The target is a TusE/DsrC/DsvC family sulfur relay protein from Peptococcaceae.

Target sequence: MSRFNILGSQIRRHYLYLGAICVEDEKIWQEMTECILTKEGIDPITPRHREIMAFLRQYYLERQRSPSVREICAQTNSTSGDFFALFSDWPHTLFVINSIVSQVLGIPFWHTEQD

Starting binder: NYSDEQLDLPQELFNAVVSLYPPESREEARAILKEAGKDAIAPLNAILKSDKLNEAAKEELKKVIAELQQ

Co-folded model of the target and the binder:
Amino acid sequence: MSRFNILGSQIRRHYLYLGAICVEDEKIWQEMTECILTKEGIDPITPRHREIMAFLRQYYLERQRSPSVREICAQTNSTSGDFFALFSDWPHTLFVINSIVSQVLGIPFWHTEQD
Amino acid sequence: NYSDEQLDLPQELFNAVVSLYPPESREEARAILKEAGKDAIAPLNAILKSDKLNEAAKEELKKVIAELQQ
């Protein structure tokens, strides 16, 4: 099957909408984020990728939302150019982040039923 | 270099772009993008030019951009 443009619902067909456990369990977080990054064409996954994903996890545990690119860069001491080189250019990186966050919420990426 | 609009784009606006594709979220997503106003046009056009959206999502995004330009 061909890889298609990232829309959160189609990535979710490969996962069971894991819910809060995936951010609370560091091993599940690492496995999930590396799977998503690989499916989005980010390979090899380097220690720097893992460092930034660990920041995203901590931010979510503390704030219950995703950081903006500016917040990520400021907190990880990255330029925006270095960040997008690691994760893919804008806007594809934002698809990747949203795909990860939807797994944390345990719901379809594009909406919440009662929100 | 990346613009302030690209770096500061709130994830909820980007989520609204992705949410234009499914019919069940489309009207809510459209309302969110229209409320963002004309300042959203530049990043929305950049997303449209990417090959990251399927054709149905592209068509809905084009409609929103046209409405914002009026």

All structures and changes in binding described here are computed predictions, and none has been checked by experiment.

## Trial 1

Problem: Would the binder bind better or worse with phenylalanine in place of Tyr2, alanine in place of Gln11 and asparagine in place of Ser19?

Solution: Far worse, by prediction, so the starting design remains the reference, the best so far. No reliable pose emerges. Phenylalanine cannot supply Tyr2's hydroxyl for hydrogen bonding to target Asp89, and alanine shortens a side chain that lay against target Ser66 and Ile97. Either change could matter.

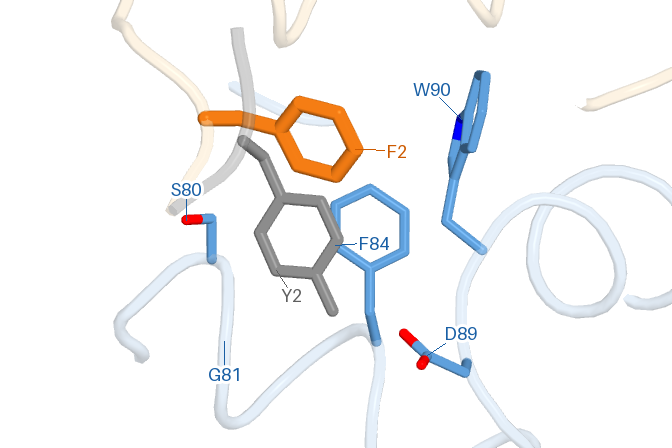
Phenylalanine (orange) in place of Tyr2 (gray), with target Ser80, Phe84, Asp89 and Trp90 in blue. Only one of the repeated predictions is pictured each time, with dashes for its possible hydrogen bonds; the discussion ignores those that don't recur across predictions.

## Trial 2

Problem: Would asparagine in place of both Leu7 and Ser25 help or hurt the binder's interaction with the target?

Solution: Hurt, and badly: the prediction cannot place the binder with confidence. Leu7, in the first helix, nestles among target Val69, Arg70, Ser80 and Phe84, whereas Ser25 has no lasting contact. A polar amide probably suits that partly greasy site poorly.

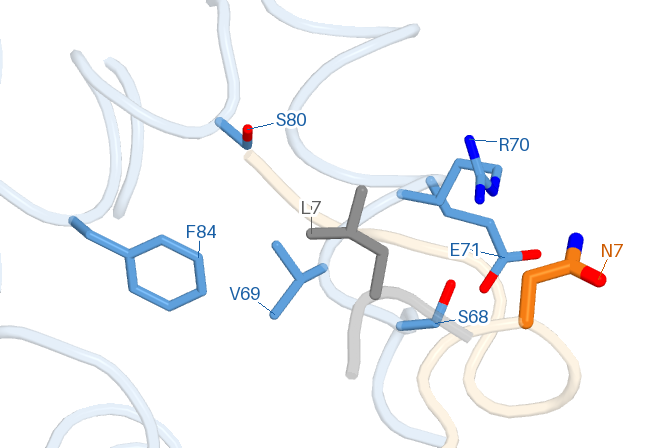
Asparagine in place of Leu7, overlaid on the earlier pose, with target Val69, Arg70, Ser80 and Phe84.

## Trial 3

Problem: Does the binder recognize the target better with histidine in place of Phe14, serine in place of Glu28 and aspartate in place of Lys52?

Solution: No, predicted recognition worsens greatly, leaving no dependable pose. In the reference, Phe14 covers target Leu94, Phe95 and Asn98, and Lys52 leans on the same Phe95. Histidine and aspartate plausibly offer this patch too little nonpolar surface.

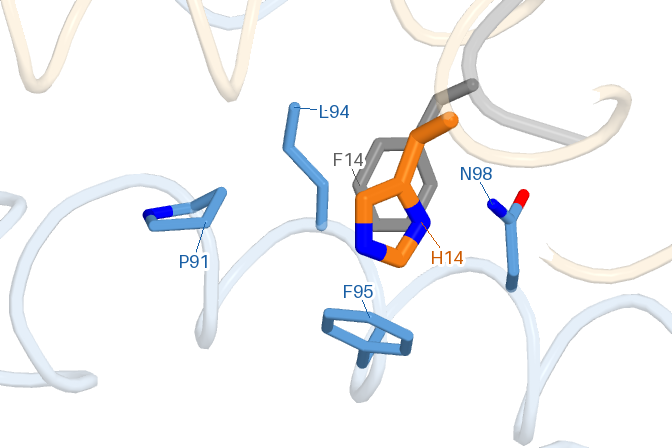
Histidine in place of Phe14, overlaid on the earlier pose, with target Leu94, Phe95 and Asn98.

## Trial 4

Problem: How does glutamine in place of binder Asp8 alter the interaction?

Solution: The modelled interaction is greatly diminished, and the pose becomes uncertain. Asp8 forms a salt bridge from the first helix to target Arg70. Neutral glutamine cannot, so this lone edit suggests that the charge matters.

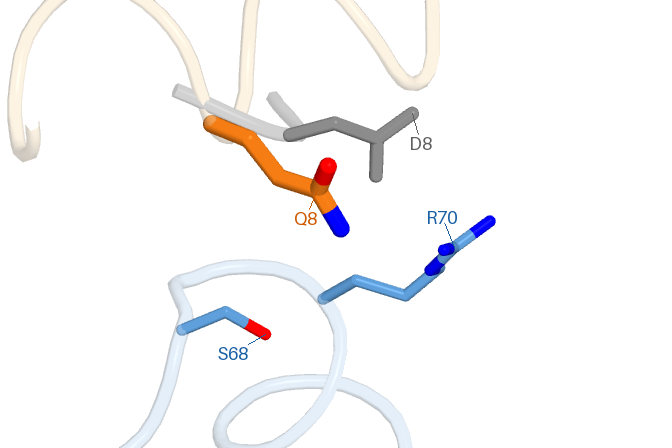
Glutamine in place of Asp8, with target Ser68 and Arg70.

## Trial 5

Problem: Would the binder bind better or worse with arginine in place of Pro10 and aspartate in place of Glu35?

Solution: Better, by prediction, and both edits enter the reference. Arg10 reaches target Trp90, where proline had no stable contact, while position 35 stays unengaged. The pose shifts: binder Asn1 gains a hydrogen bond to target Gly81's backbone, and binder Tyr2 loses its bond to target Asp89. Covering the indole ring may help, as may removing a helical proline.

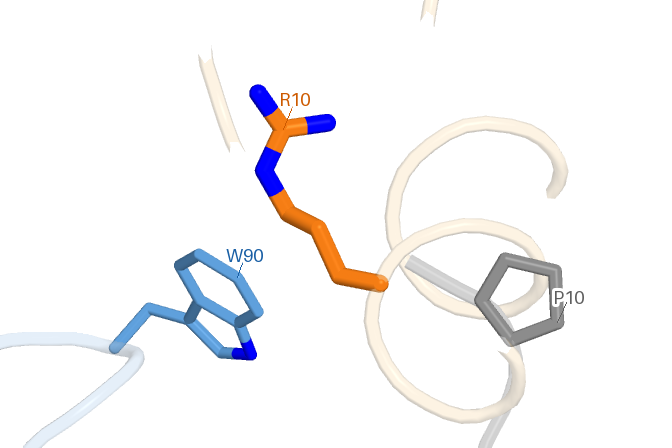
Arginine in place of Pro10 beside target Trp90, with the old binder overlaid on the new pose.

## Trial 6

Problem: Would alanine in place of Leu48, in the binder's third helix, help or hurt?

Solution: It is predicted to help, and Ala48 joins the reference. Neither side chain touches the target consistently. The binder shifts and its Tyr21 leaves target His111, but the contacts do not explain the gain.

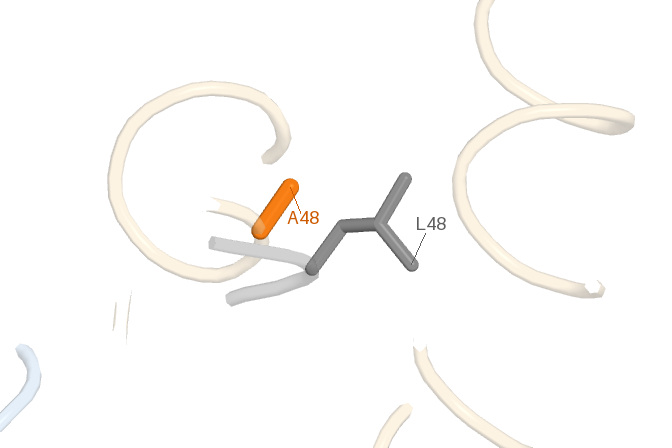
Alanine in place of Leu48, with no target residue near enough to draw.

## Trial 7

Problem: Does the binder recognize the target better with asparagine in place of Leu7, serine in place of Asn15 and threonine in place of Lys52?

Solution: No, computed recognition worsens sharply, with no trustworthy pose. Leu7 again gives way to a polar residue. Threonine also cannot reproduce the salt bridge that Lys52 now makes with target Glu40 while lying along target His92 and Phe95. Both losses may contribute.

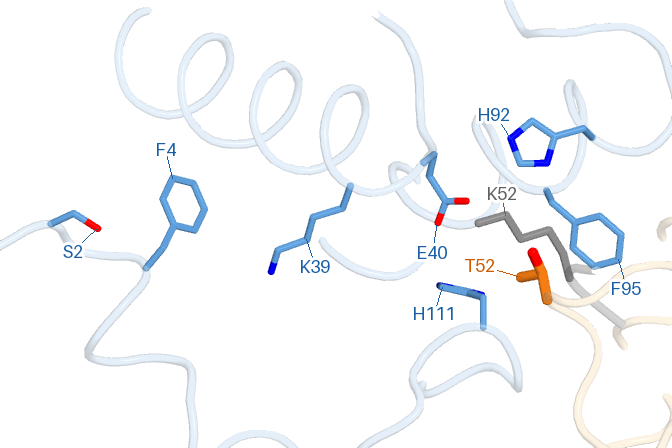
Threonine in place of Lys52, with target Glu40, His92 and Phe95.

## Trial 8

Problem: How does tyrosine in place of both binder Phe14 and Asn54 alter the interaction?

Solution: The predicted interaction is diminished. Tyr14 keeps the ring's contacts and adds hydrogen bonds to target Asn98 and the Leu94 backbone, while Tyr54 stays unengaged. However, the binder moves and its Ile47 loses target Phe95. Added hydrogen bonds need not repay disturbed packing.

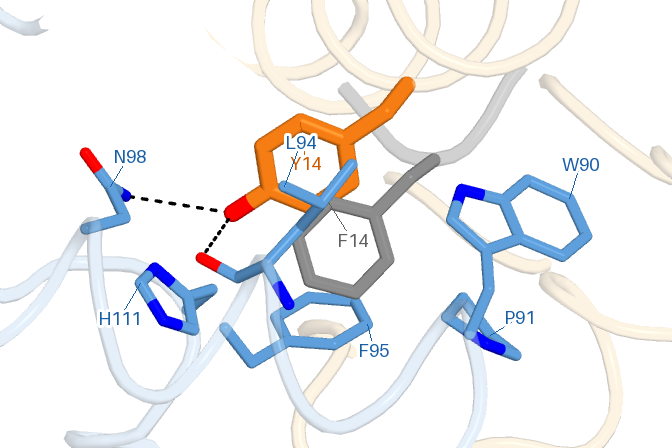
Tyrosine in place of Phe14, with target Leu94, Phe95 and Asn98.

## Trial 9

Problem: Would the binder bind better or worse with serine in place of Asn1, histidine in place of Asn15 and glutamine in place of Asp51?

Solution: Far worse, the prediction says. Ser1 only grazes the target, giving up the hydrogen bond to target Gly81, and binder Ile47 slips off target Phe95 as the pose shifts. Positions 15 and 51 have no lasting contacts before or after, though indirect effects remain possible.

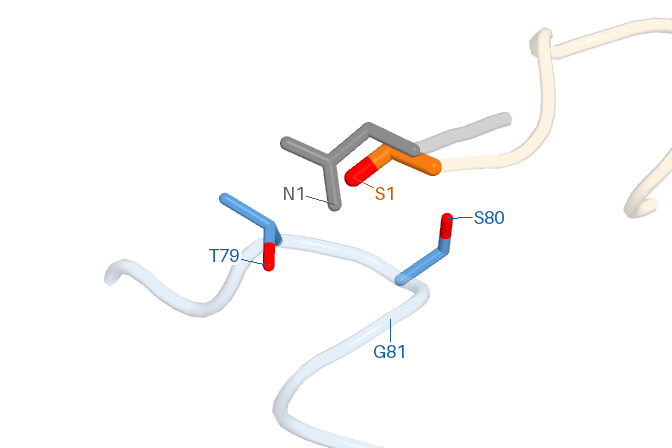
Serine in place of Asn1, with target Thr79, Ser80 and Gly81.

## Trial 10

Problem: Would arginine in place of Asn15, histidine in place of Pro43 and lysine in place of Ile47 help or hurt the binder?

Solution: They are predicted to hurt severely, and no credible pose results. In the reference's third helix, Pro43 and Ile47 rest against target Trp90, with Ile47 also meeting target Pro91 and Phe95. Burying lysine's charge among those rings is a likely cost.

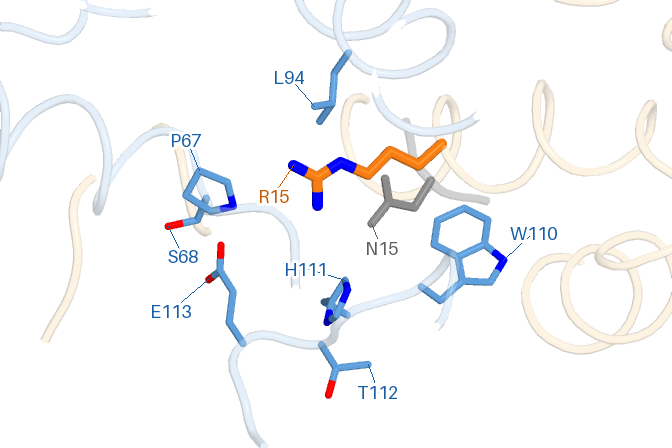
Arginine in place of Asn15, with target Trp110, His111 and Glu113.

## Trial 11

Problem: Does the binder recognize the target better with leucine in place of Arg10, histidine in place of Asn15 and proline in place of Glu55?

Solution: Yes, predicted recognition improves, and all three edits enter the reference. Leu10 keeps target Trp90 and adds target Phe84, His15 gains a contact with target Trp110, and position 55 remains unengaged. Fuller coverage of these aromatic residues is the likely benefit, though no single edit can be credited.

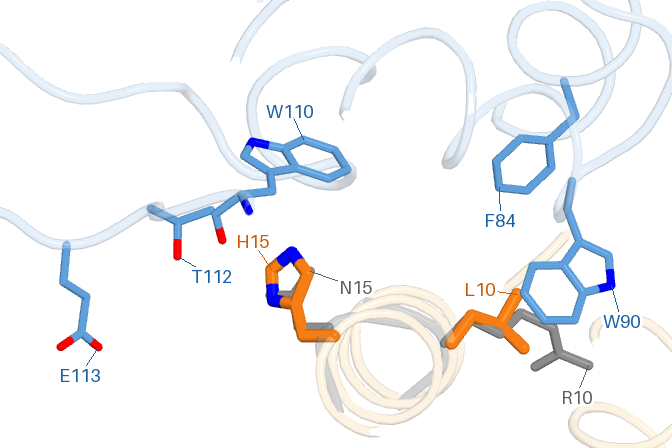
Histidine in place of Asn15 and leucine in place of Arg10, with target Phe84, Trp90 and Trp110.

## Trial 12

Problem: How do lysine in place of Tyr2 and tryptophan in place of Phe14 alter the binder's interaction?

Solution: The computed interaction is greatly diminished. Lys2 loses tyrosine's hold on target Ser80 and Phe84. In the shifted pose, Trp14 retains target Leu94 and Phe95 but misses Asn98. Lost aromatic packing and excess bulk are both plausible causes.

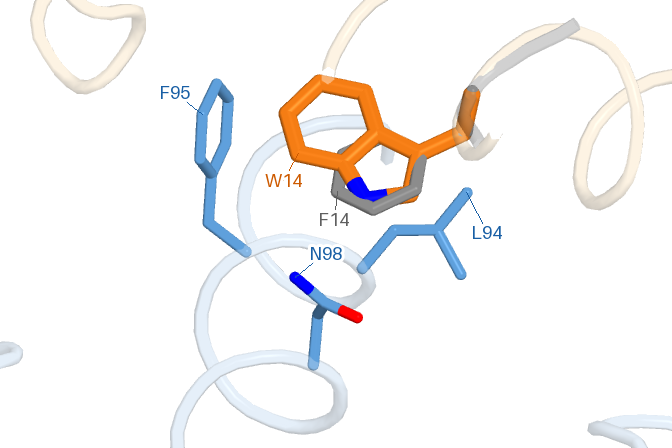
Tryptophan in place of Phe14 near target Leu94, Phe95 and Asn98, with the old binder overlaid on the new pose.

## Trial 13

Problem: Would the binder bind better or worse with aspartate in place of Asn1?

Solution: Neither; binding is expected to be similar, and the reference keeps Asn1. Aspartate has nearly the same shape and preserves the hydrogen bond to target Gly81's backbone, so the added charge seems tolerated.

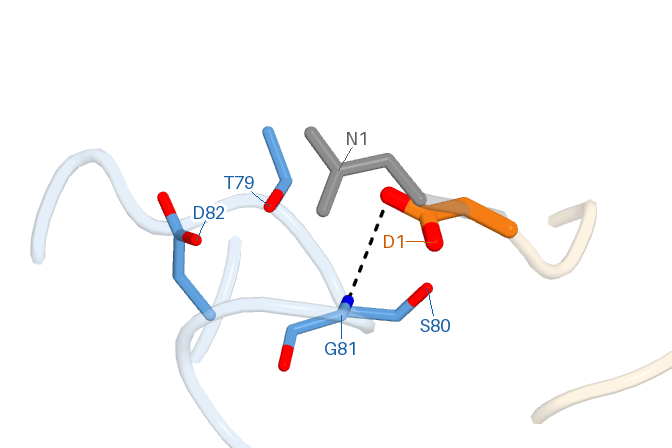
Aspartate in place of Asn1, with target Ser80, Gly81 and Asp82.

## Trial 14

Problem: Would isoleucine in place of Leu7, proline in place of Tyr21 and alanine in place of Glu59 help or hurt the binder?

Solution: Hurt, in the prediction, although binder Asp4 gains a salt bridge to target Arg70. Ile7 keeps target Val69, Arg70 and Ser80 but loses Phe84, perhaps because it branches nearer the backbone. The other edited positions lack stable contacts, though proline could disturb the first helix.

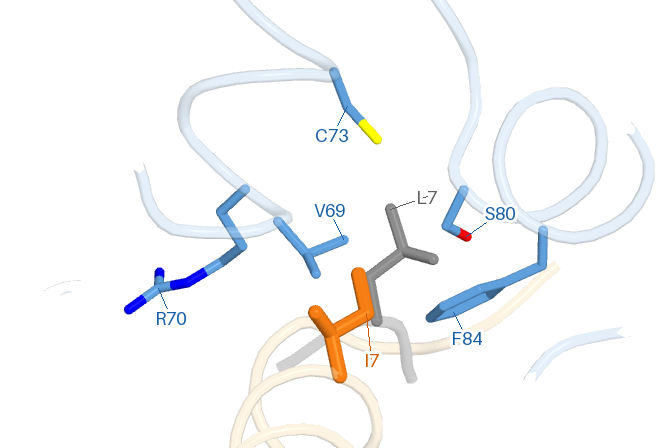
Isoleucine in place of Leu7, with target Val69, Arg70, Ser80 and Phe84.

## Trial 15

Problem: Does the binder recognize the target better with glycine in place of Asn1, glutamine in place of Asp8 and aspartate in place of His15?

Solution: No, modelled recognition is far worse. Each edit removes a target contact: the hydrogen bond to Gly81, the salt bridge to Arg70 and the packing against Trp110, respectively. Gln8 is damaging alone in trial 4, so it may explain much of this.

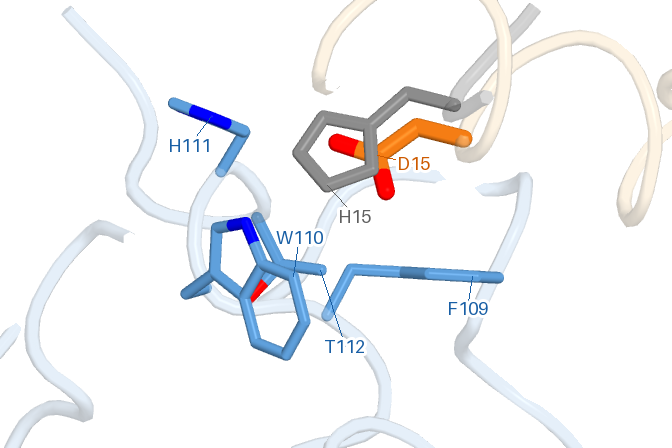
Aspartate in place of His15, with target Phe109, Trp110 and His111.

## Trial 16

Problem: How do valine in place of Phe14 and tyrosine in place of Lys52 alter the binder's interaction?

Solution: The predicted interaction is diminished. The smaller Val14 touches target Trp90 but loses Asn98, and Tyr52 trades the salt bridge for hydrogen bonds to target Glu40 and His92. The shifted binder gains contacts elsewhere, yet its Ala46 leaves target Trp90, and its Ser50 and Leu53 leave target Phe95. The losses apparently outweigh the gains.

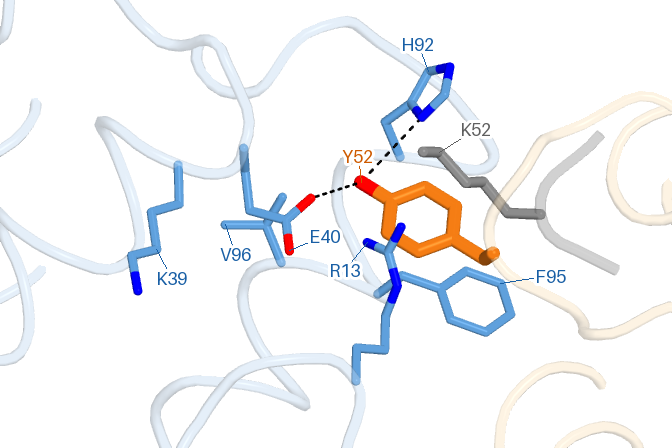
Tyrosine in place of Lys52, with target Glu40, His92 and Phe95.

## Trial 17

Problem: Would the binder bind better or worse with serine in place of Asn1 and aspartate in place of Lys52?

Solution: Far worse, by prediction. Asp52 puts a negative charge near target Glu40, probably turning attraction into repulsion. The pose shifts, and Ser1 hydrogen bonds to target Ser80 instead of Gly81, which may also cost something.

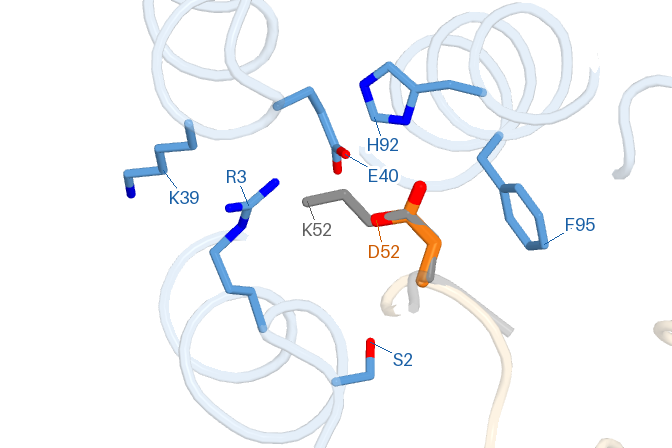
Aspartate in place of Lys52, with target Glu40, His92 and Phe95.

## What the target wants

The best design comes from trial 11 and is predicted to bind far better than the start. It carries Leu10, His15, Asp35, Ala48 and Pro55.

Final binder: NYSDEQLDLLQELFHAVVSLYPPESREEARAILKDAGKDAIAPLNAIAKSDKLNPAAKEELKKVIAELQQ

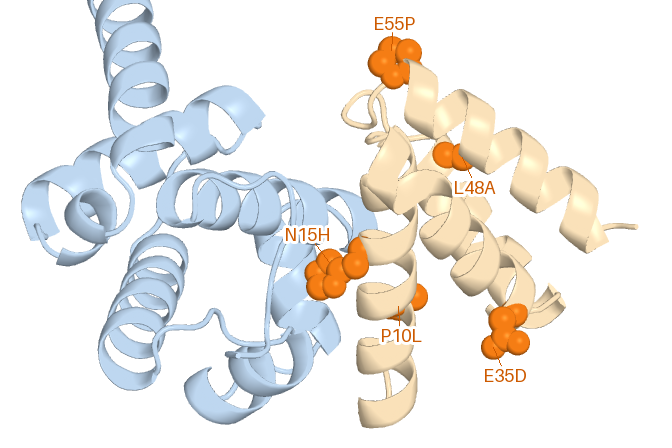
The final complex, with the target pale blue, the binder pale orange and side chains changed from the start as orange spheres.

The predictions favor close-fitting, largely nonpolar cover for the target's aromatic residues. From the binder's first helix, Leu7 and Leu10 meet target Phe84, Phe14 meets target Phe95, and His15 meets target Trp110. Binder Leu10, Pro43, Ala46 and Ile47 surround target Trp90, and binder Tyr2 adds a ring against target Phe84.

Around this core, they favor an acid at binder position 8 for target Arg70, lysine at loop position 52 for target Glu40, and asparagine or aspartate at position 1 for target Gly81.

They disfavor removing or reversing the charges at 8 and 52, putting polar side chains at 7 or 47, and replacing Tyr2 or Phe14, even with another aromatic. Of these cautions, only the one about Asp8 rests on an isolated edit.